The target is a GIY-YIG domain-containing protein from Cafeteria roenbergensis virus, possibly one domain of a longer chain. The binder is a nanobody.

Target sequence: MNNYNLYLLTHTIHNRTYLGITNNLQRRIRQHNCEIKGGARYTSSFLLGGNWEYHFIKGKLTKSQALSYERTIKNMRRKGKGKTPVERRMYLIYKVCINLND

Starting nanobody: QVQLVESGGGLVQAGGSLRLSCAASGSISRFNVMGWYRQAPGKQRELVAAIIFGGTLEYADSVKGRFTISRDNAKNTVYLQMNSLKPGDTAVYYCNLREFRILGVEDYWGQGTQVTVSS

Predicted structure:
């Protein structure tokens, strides 16, 4: 039951990020890059050149944990700190789901 | 492998100052989070100060305005300037560096340096 992942994507060309969850990392990145059906509306709009790639993955989550982390981080989007979208999103991931003693 | 060595601890009177140093055996530029933690006897290790993604600074409420974290990438060293020390600051202070990789976080800890603040 601990087969879910919280993940952050970055785009190879655009200064953009996407936060999501999945139980199948390989299938999900293909969906985001429109190689197979089932991608997200946001990520599908950025495929004129370049690709989405995993930047960070927190694995071994239950579905409930992954959903909770995703919702919490998305609700805090204006509270991110950092100079770039990646830094601001990673700050939130750090604050919400990374134990400093882990 | 990176090794971390803390220094600068010691015995100091309340109201005094100390500067802790954390010297790394290699480059610190690859670490996304750099911090100082402390542990008093019988207590859990707690965050004191950290430099987080992009240079954002974090401090425990109990040390805000008194402690300052900084780094010198050229010397591969992280510092903690501790001013206006109180007996409650007595603890072993540990340096921590973290690298966020695609899959997981790598953690490096020093062995600690004792800070004792007397009345």
């Amino acid at each position: 039951m601990n087969n879910y992942n919280l993940y952050l994507l970055t785009h190879t060309i655009h200064n953009r990020t996407y936060l999501g969850i999945t139980n199948n990392l390989q299938r999900r990145i293909r969906q985001h890059n429109c190689e197979i059906k089932g991608g997200a509306r946001y990520t599908s709009s950025f495929l004129l050149g370049g690709n989405w790639e995993y930047h960070f993955i927190k694995g071994k989550l239950t579905k409930s944990q992954a959903l909770s982390y995703e919702r919490t981080i998305k609700n805090m989007r204006r509270k991110g700190k950092g100079k770039t979208p990646v830094e601001r999103r990673m700050y939130l991931i750090y604050k919400v789901c990374i134990n400093l003693n882990d | 492998q990176v090794q971390l060595v803390e220094s600068g601890g010691g015995l100091v009177q309340a109201g005094g100052s100390l500067r802790l140093s954390c010297a790394a055996s290699g480059s610190i530029s690859r670490f996304n989070v750099m911090g100082w933690y402390r542990q008093a006897p019988g207590k859990q290790r707690e965050l004191v100060a950290a430099i987080i993604f992009g240079g954002t600074l974090e401090y425990a409420d109990s040390v805000k305005g008194r402690f300052t974290i900084s780094r010198d990438n050229a010397k591969n060293t992280v510092y903690l300037q501790m001013n206006s020390l109180k007996p409650g600051d007595t603890a072993v202070y540990y340096c921590n560096l973290r690298e966020f990789r695609i899959l997981g976080v790598e953690d490096y800890w020093g062995q600690g340096t004792q800070v004792t603040v007397s009345s």

The site spans a target strand (Tyr54 to Ile57), a helical face (Glu87, Met90, Tyr91, Tyr94, Lys95) and loops containing Lys81, Lys83, Ile98, Leu100 and Asp102. Numbering runs sequentially along each chain, without an antibody scheme.

All structures and binding effects here come from calculation, not from experiment. Each trial mutates the reference, the best design so far, which is initially the starting nanobody.

## Trial 1

What does L103V/V105N/D107Y do in the binder's CDR3 loop?

Prediction: Affinity decreases sharply, and no reliable complex emerges. In the reference, binder Leu103 and Val105 rest against target Ile57 and Phe56, while Asp107 grazes target Asp102. Shortening one hydrophobic side chain and making another polar may weaken the hold on the strand.

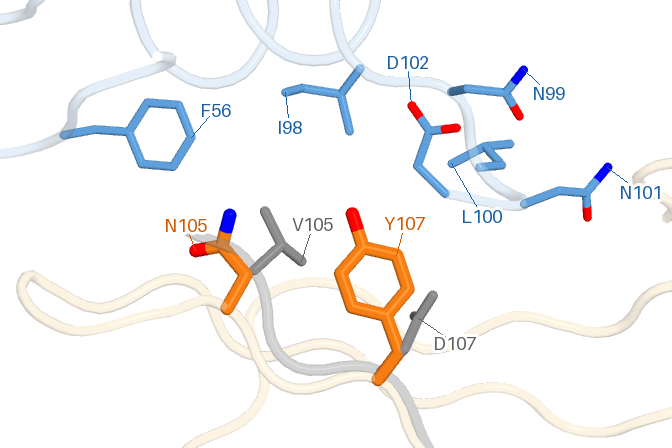
V105N and D107Y, overlaid on the earlier pose near target Phe56, Ile98 and Asp102, with old side chains gray, new ones orange and target residues blue. Here and below, any dashes link polar atoms that lie close in one sampled model; only those that persist from model to model count as bonds in the text.

## Trial 2

How does T56R/I102D/V105S fare across CDR2 and CDR3?

Prediction: The calculation strongly disfavors it and cannot place the binder with confidence. Binder Thr56 lies against target Lys81, where arginine could be repelled. Binder Ile102 and Val105 cover target Ile57 and Phe56, greasy partners that probably suit aspartate and serine poorly.

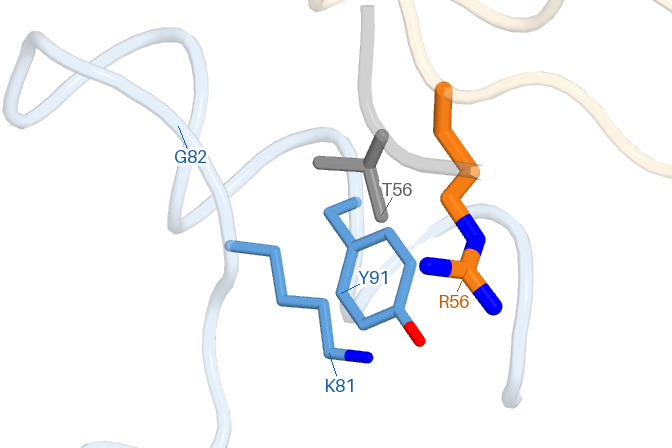
T56R beside target Lys81, Gly82 and Tyr91.

## Trial 3

What follows from I102G/G104L in CDR3?

Prediction: Affinity is much lower, with the binding mode uncertain. Binder Ile102 meets target Ile57 through both side-chain packing and a backbone hydrogen bond. Glycine removes that side chain, while leucine at 104 may crowd the strand beside target Phe56 and Ile57.

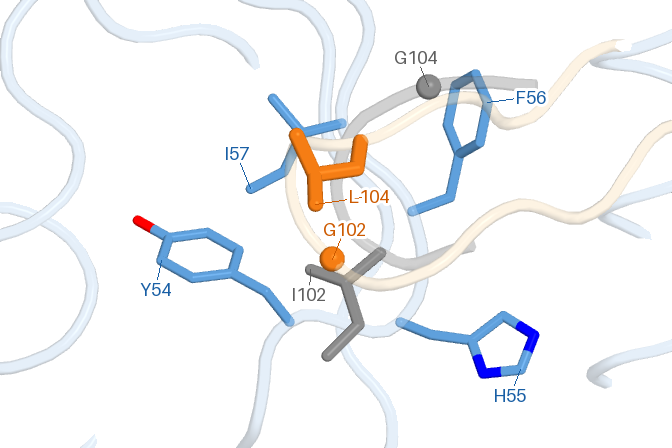
I102G and G104L along target Tyr54 to Ile57.

## Trial 4

What happens with V33P/G54H/G104Y, one mutation in each CDR?

Prediction: This is computed to be very unfavorable, and no dependable pose is found. Binder Val33 contacts target Tyr94, while Gly54 and Gly104 skim target Glu87 and the strand, respectively. Proline restricts the backbone and the new rings need room, so any of these could be responsible.

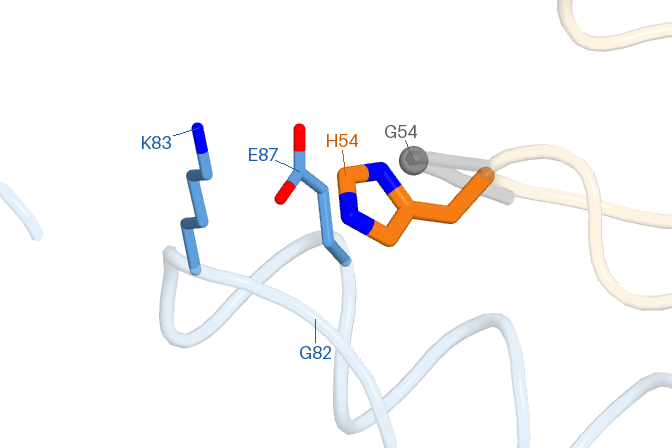
G54H near target Gly82, Lys83 and Glu87.

## Trial 5

What does G55E alone do in CDR2?

Prediction: Affinity is essentially unchanged, so the reference stays. Neither glycine nor glutamate makes a lasting target contact here. Elsewhere, binder Phe53 picks up target Tyr91 and Val105 picks up Ile98, while binder Leu47 leaves target Leu100.

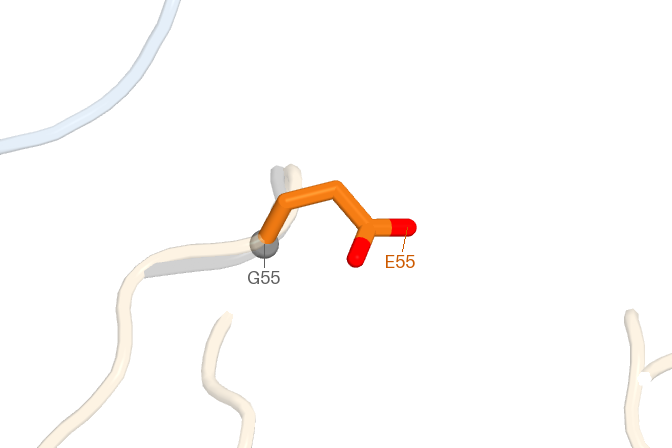
G55E, with no target residue close enough to be drawn.

## Trial 6

How does the binder respond to G54N/I102M/G104M?

Prediction: Affinity decreases greatly, and the placement becomes unreliable. Methionine keeps binder position 102 hydrophobic, as suits target Ile57, but the glycines near target Glu87 and Phe56 both gain side chains. Lost room or backbone freedom is a plausible cause.

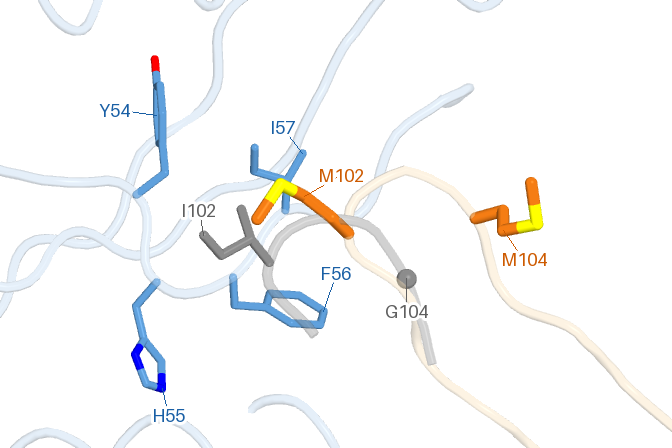
I102M and G104M beside target Tyr54 to Ile57.

## Trial 7

What is the effect of introducing tyrosines with V33Y/I102Y/V105Y?

Prediction: The variant is heavily disfavored by the calculation, leaving no trustworthy complex. The original binder residues fit against target Tyr94, Ile57 and Phe56, respectively. Aromatic rings may be too large for spaces that compact, branched side chains already fill.

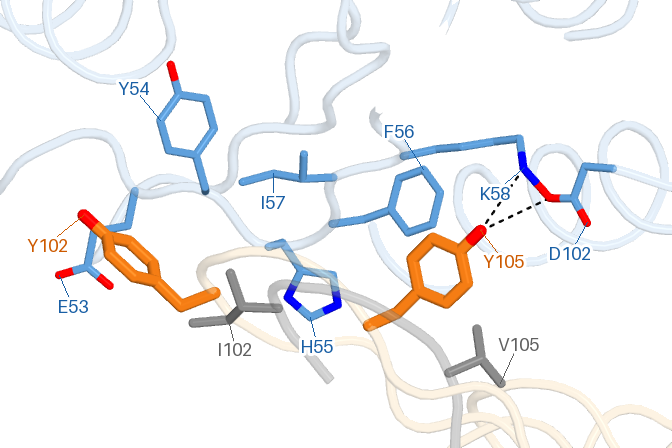
I102Y and V105Y near target Tyr54 to Ile57 and Asp102.

## Trial 8

Where does N96S/R98D/R101K in CDR3 lead?

Prediction: Affinity stays about level, and the reference is kept. Binder Arg98 hydrogen-bonds to the backbone of target Asn99 and Leu100, whereas aspartate only brushes Tyr94. Binder positions 96 and 101 contribute little before or after. New contacts, including a hydrogen bond from binder Tyr37 to target Tyr94, may compensate, so Arg98 appears replaceable.

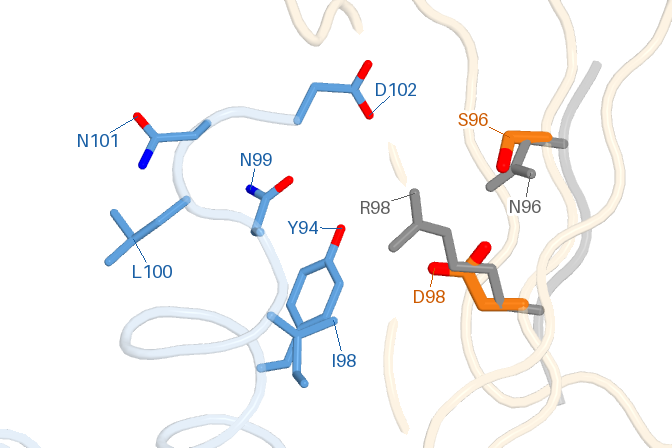
R98D and N96S near target Tyr94, Asn99 and Leu100.

## Trial 9

What comes of I102R/G104L in CDR3?

Prediction: Affinity is far lower, and the pose is unresolved. Arginine puts a charge where binder Ile102 covers target Ile57, and leucine adds bulk beside the same strand. G104L also appears in trial 3, which makes it a suspect, though neither trial isolates it.

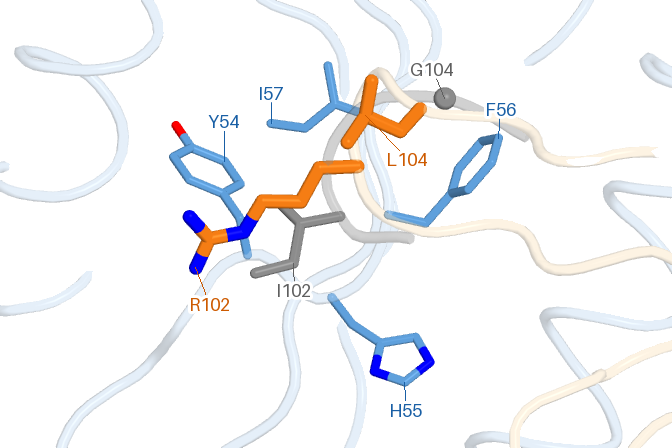
I102R and G104L against target Tyr54 to Ile57.

## Trial 10

What does I102L/D107N do in CDR3?

Prediction: Affinity increases, and this variant becomes the reference. Binder Leu102 keeps the backbone hydrogen bond and side-chain contact with target Ile57, and also reaches Tyr54 and His55. Binder Asn107 settles against target Asp102, which the earlier aspartate hardly touched. Broader strand coverage and relief of charge repulsion could both contribute.

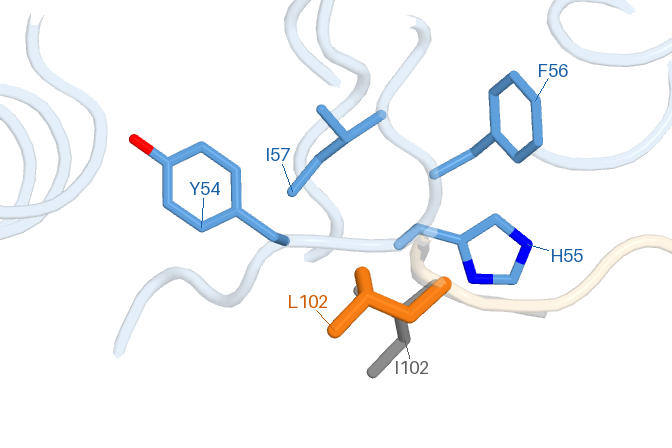
I102L beside target Tyr54, His55, Phe56 and Ile57.

## Trial 11

How does L103I, an exchange of isomers in CDR3, compare?

Prediction: The calculation favors it, so it joins the reference. Both side chains lie against target Ile57, and the contacts do not explain the gain. Isoleucine's branching near the backbone may suit an extended conformation alongside the target strand.

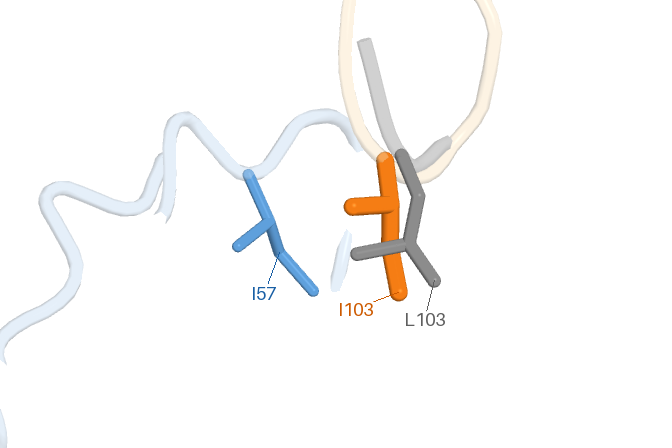
L103I next to target Ile57.

## Trial 12

What results from G55E/T56I/R98V across CDR2 and CDR3?

Prediction: Affinity is higher, and all three mutations are carried forward. Binder Glu55 forms a salt bridge with target Lys83, and Ile56 keeps threonine's contact with Lys81. Binder Val98 trades arginine's hydrogen bond to the target Asn99 backbone for hydrophobic contact with Leu100, which binder Asn107 now also meets.

Some packing is lost, including binder Phe100 against target Phe56. G55E alone made no difference in trial 5, so any benefit from it probably depends on the other changes.

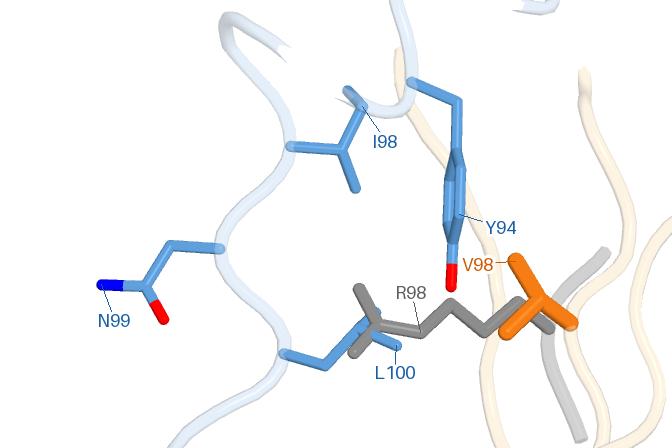
R98V near target Tyr94, Ile98, Asn99 and Leu100.

## Trial 13

What happens when G104R is made alone in CDR3?

Prediction: Affinity decreases, so glycine stays. In the current reference, binder Gly104 forms a backbone hydrogen bond with target Ile57. Arginine loses that bond and only grazes Phe56. This suggests that glycine lets the backbones approach closely, consistent with the earlier variants carrying leucine, tyrosine or methionine here.

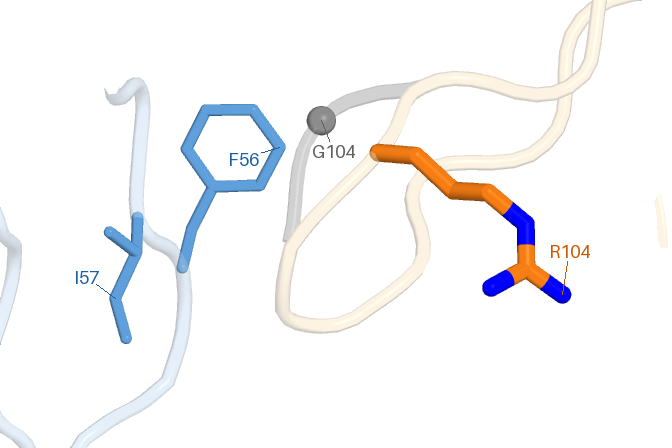
G104R beside target Phe56 and Ile57.

## Trial 14

What does a larger aromatic ring, F100W, do in CDR3?

Prediction: It is computed to be strongly unfavorable. Binder Phe100 sits against target Met90 and Tyr94, and tryptophan keeps both while adding Phe56 and Ile93. However, binder Val98 and Asn107 lose target Leu100. The larger ring may displace the loop, so touching more residues need not mean a better fit.

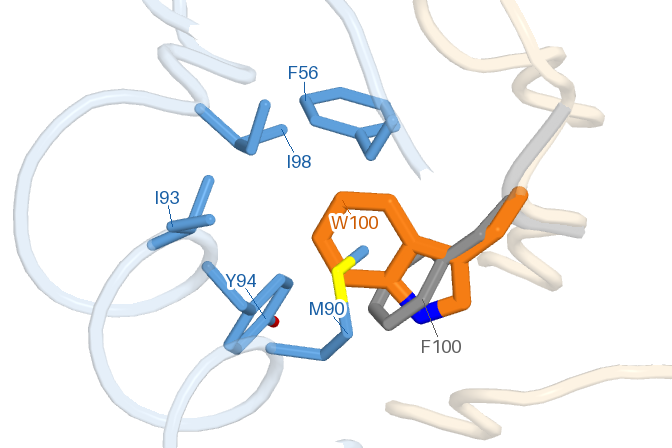
F100W among target Phe56, Met90, Ile93, Tyr94 and Ile98.

## Trial 15

How does N96G/F100L fare in CDR3?

Prediction: Affinity is markedly lower. Leucine at binder position 100 touches target Phe56 and Met90 but loses Tyr94, and Gly96 gives up a slight contact with target Leu100. Binder Val98 and Asn107 also leave that residue, and Leu102 loses its packing against target Ile57. Either the missing ring or glycine's flexibility could unsettle the loop.

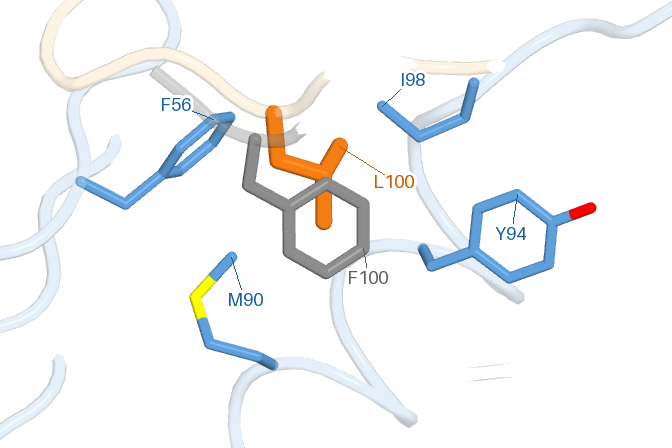
F100L among target Phe56, Met90, Tyr94 and Ile98.

## Trial 16

What is the outcome of E58F/L102R/G104L across CDR2 and CDR3?

Prediction: The calculation disfavors it by a wide margin and finds no convincing pose. Binder Glu58 forms salt bridges with target Lys81 and Lys95 and a hydrogen bond with Tyr91, none of which phenylalanine's ring can supply. The other mutations alter both binder residues that pair with the backbone of target Ile57, so the causes cannot be separated.

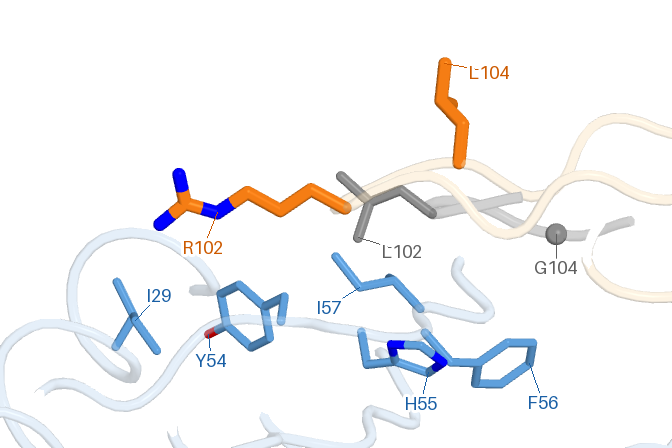
L102R and G104L near target Tyr54 to Ile57.

## The resulting design

The best design is the reference from trial 12, carrying G55E/T56I/R98V/I102L/L103I/D107N. Its predicted affinity is far higher than that of the start, and its interface is modelled with confidence.

Final nanobody: QVQLVESGGGLVQAGGSLRLSCAASGSISRFNVMGWYRQAPGKQRELVAAIIFGEILEYADSVKGRFTISRDNAKNTVYLQMNSLKPGDTAVYYCNLVEFRLIGVENYWGQGTQVTVSS

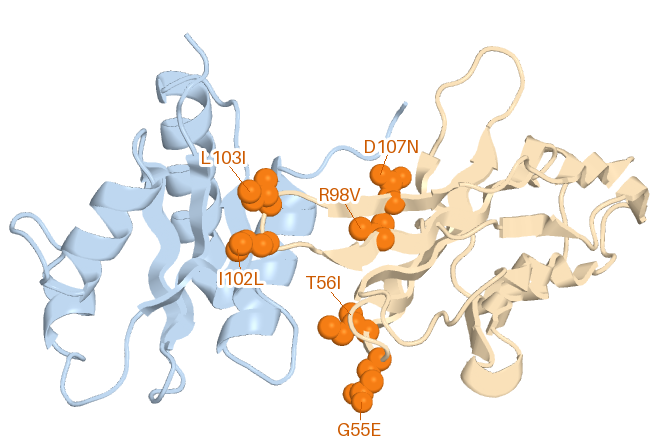
The whole final complex, with the target pale blue, the binder pale orange and side chains that differ from the start as orange spheres.

## What this target wants

Along the target strand, the predictions favor medium-sized hydrophobic side chains and close backbone pairing. Binder Leu102 and Gly104 hydrogen-bond to target Ile57, while Leu102, Ile103 and Val105 cover Tyr54 to Ile57.

On the helix, they favor keeping binder Phe100 against target Met90 and Tyr94, supported by Val33, Ile52 and Phe53 on the same face. Acidic binder residues Glu55 and Glu58 complement target Lys83, Lys81 and Lys95, with Ile56 resting on Lys81. Around target Leu100, the favored design places uncharged Val98 and Asn107 alongside framework Trp109, while binder Arg45 pairs with target Asp102.

The predictions argue against adding a side chain at binder position 104 or enlarging Phe100 to tryptophan. They also discourage leucine at 100, charges at 102, polar or bulky residues at 105 and loss of Glu58, though those changes were tested only in combination with others.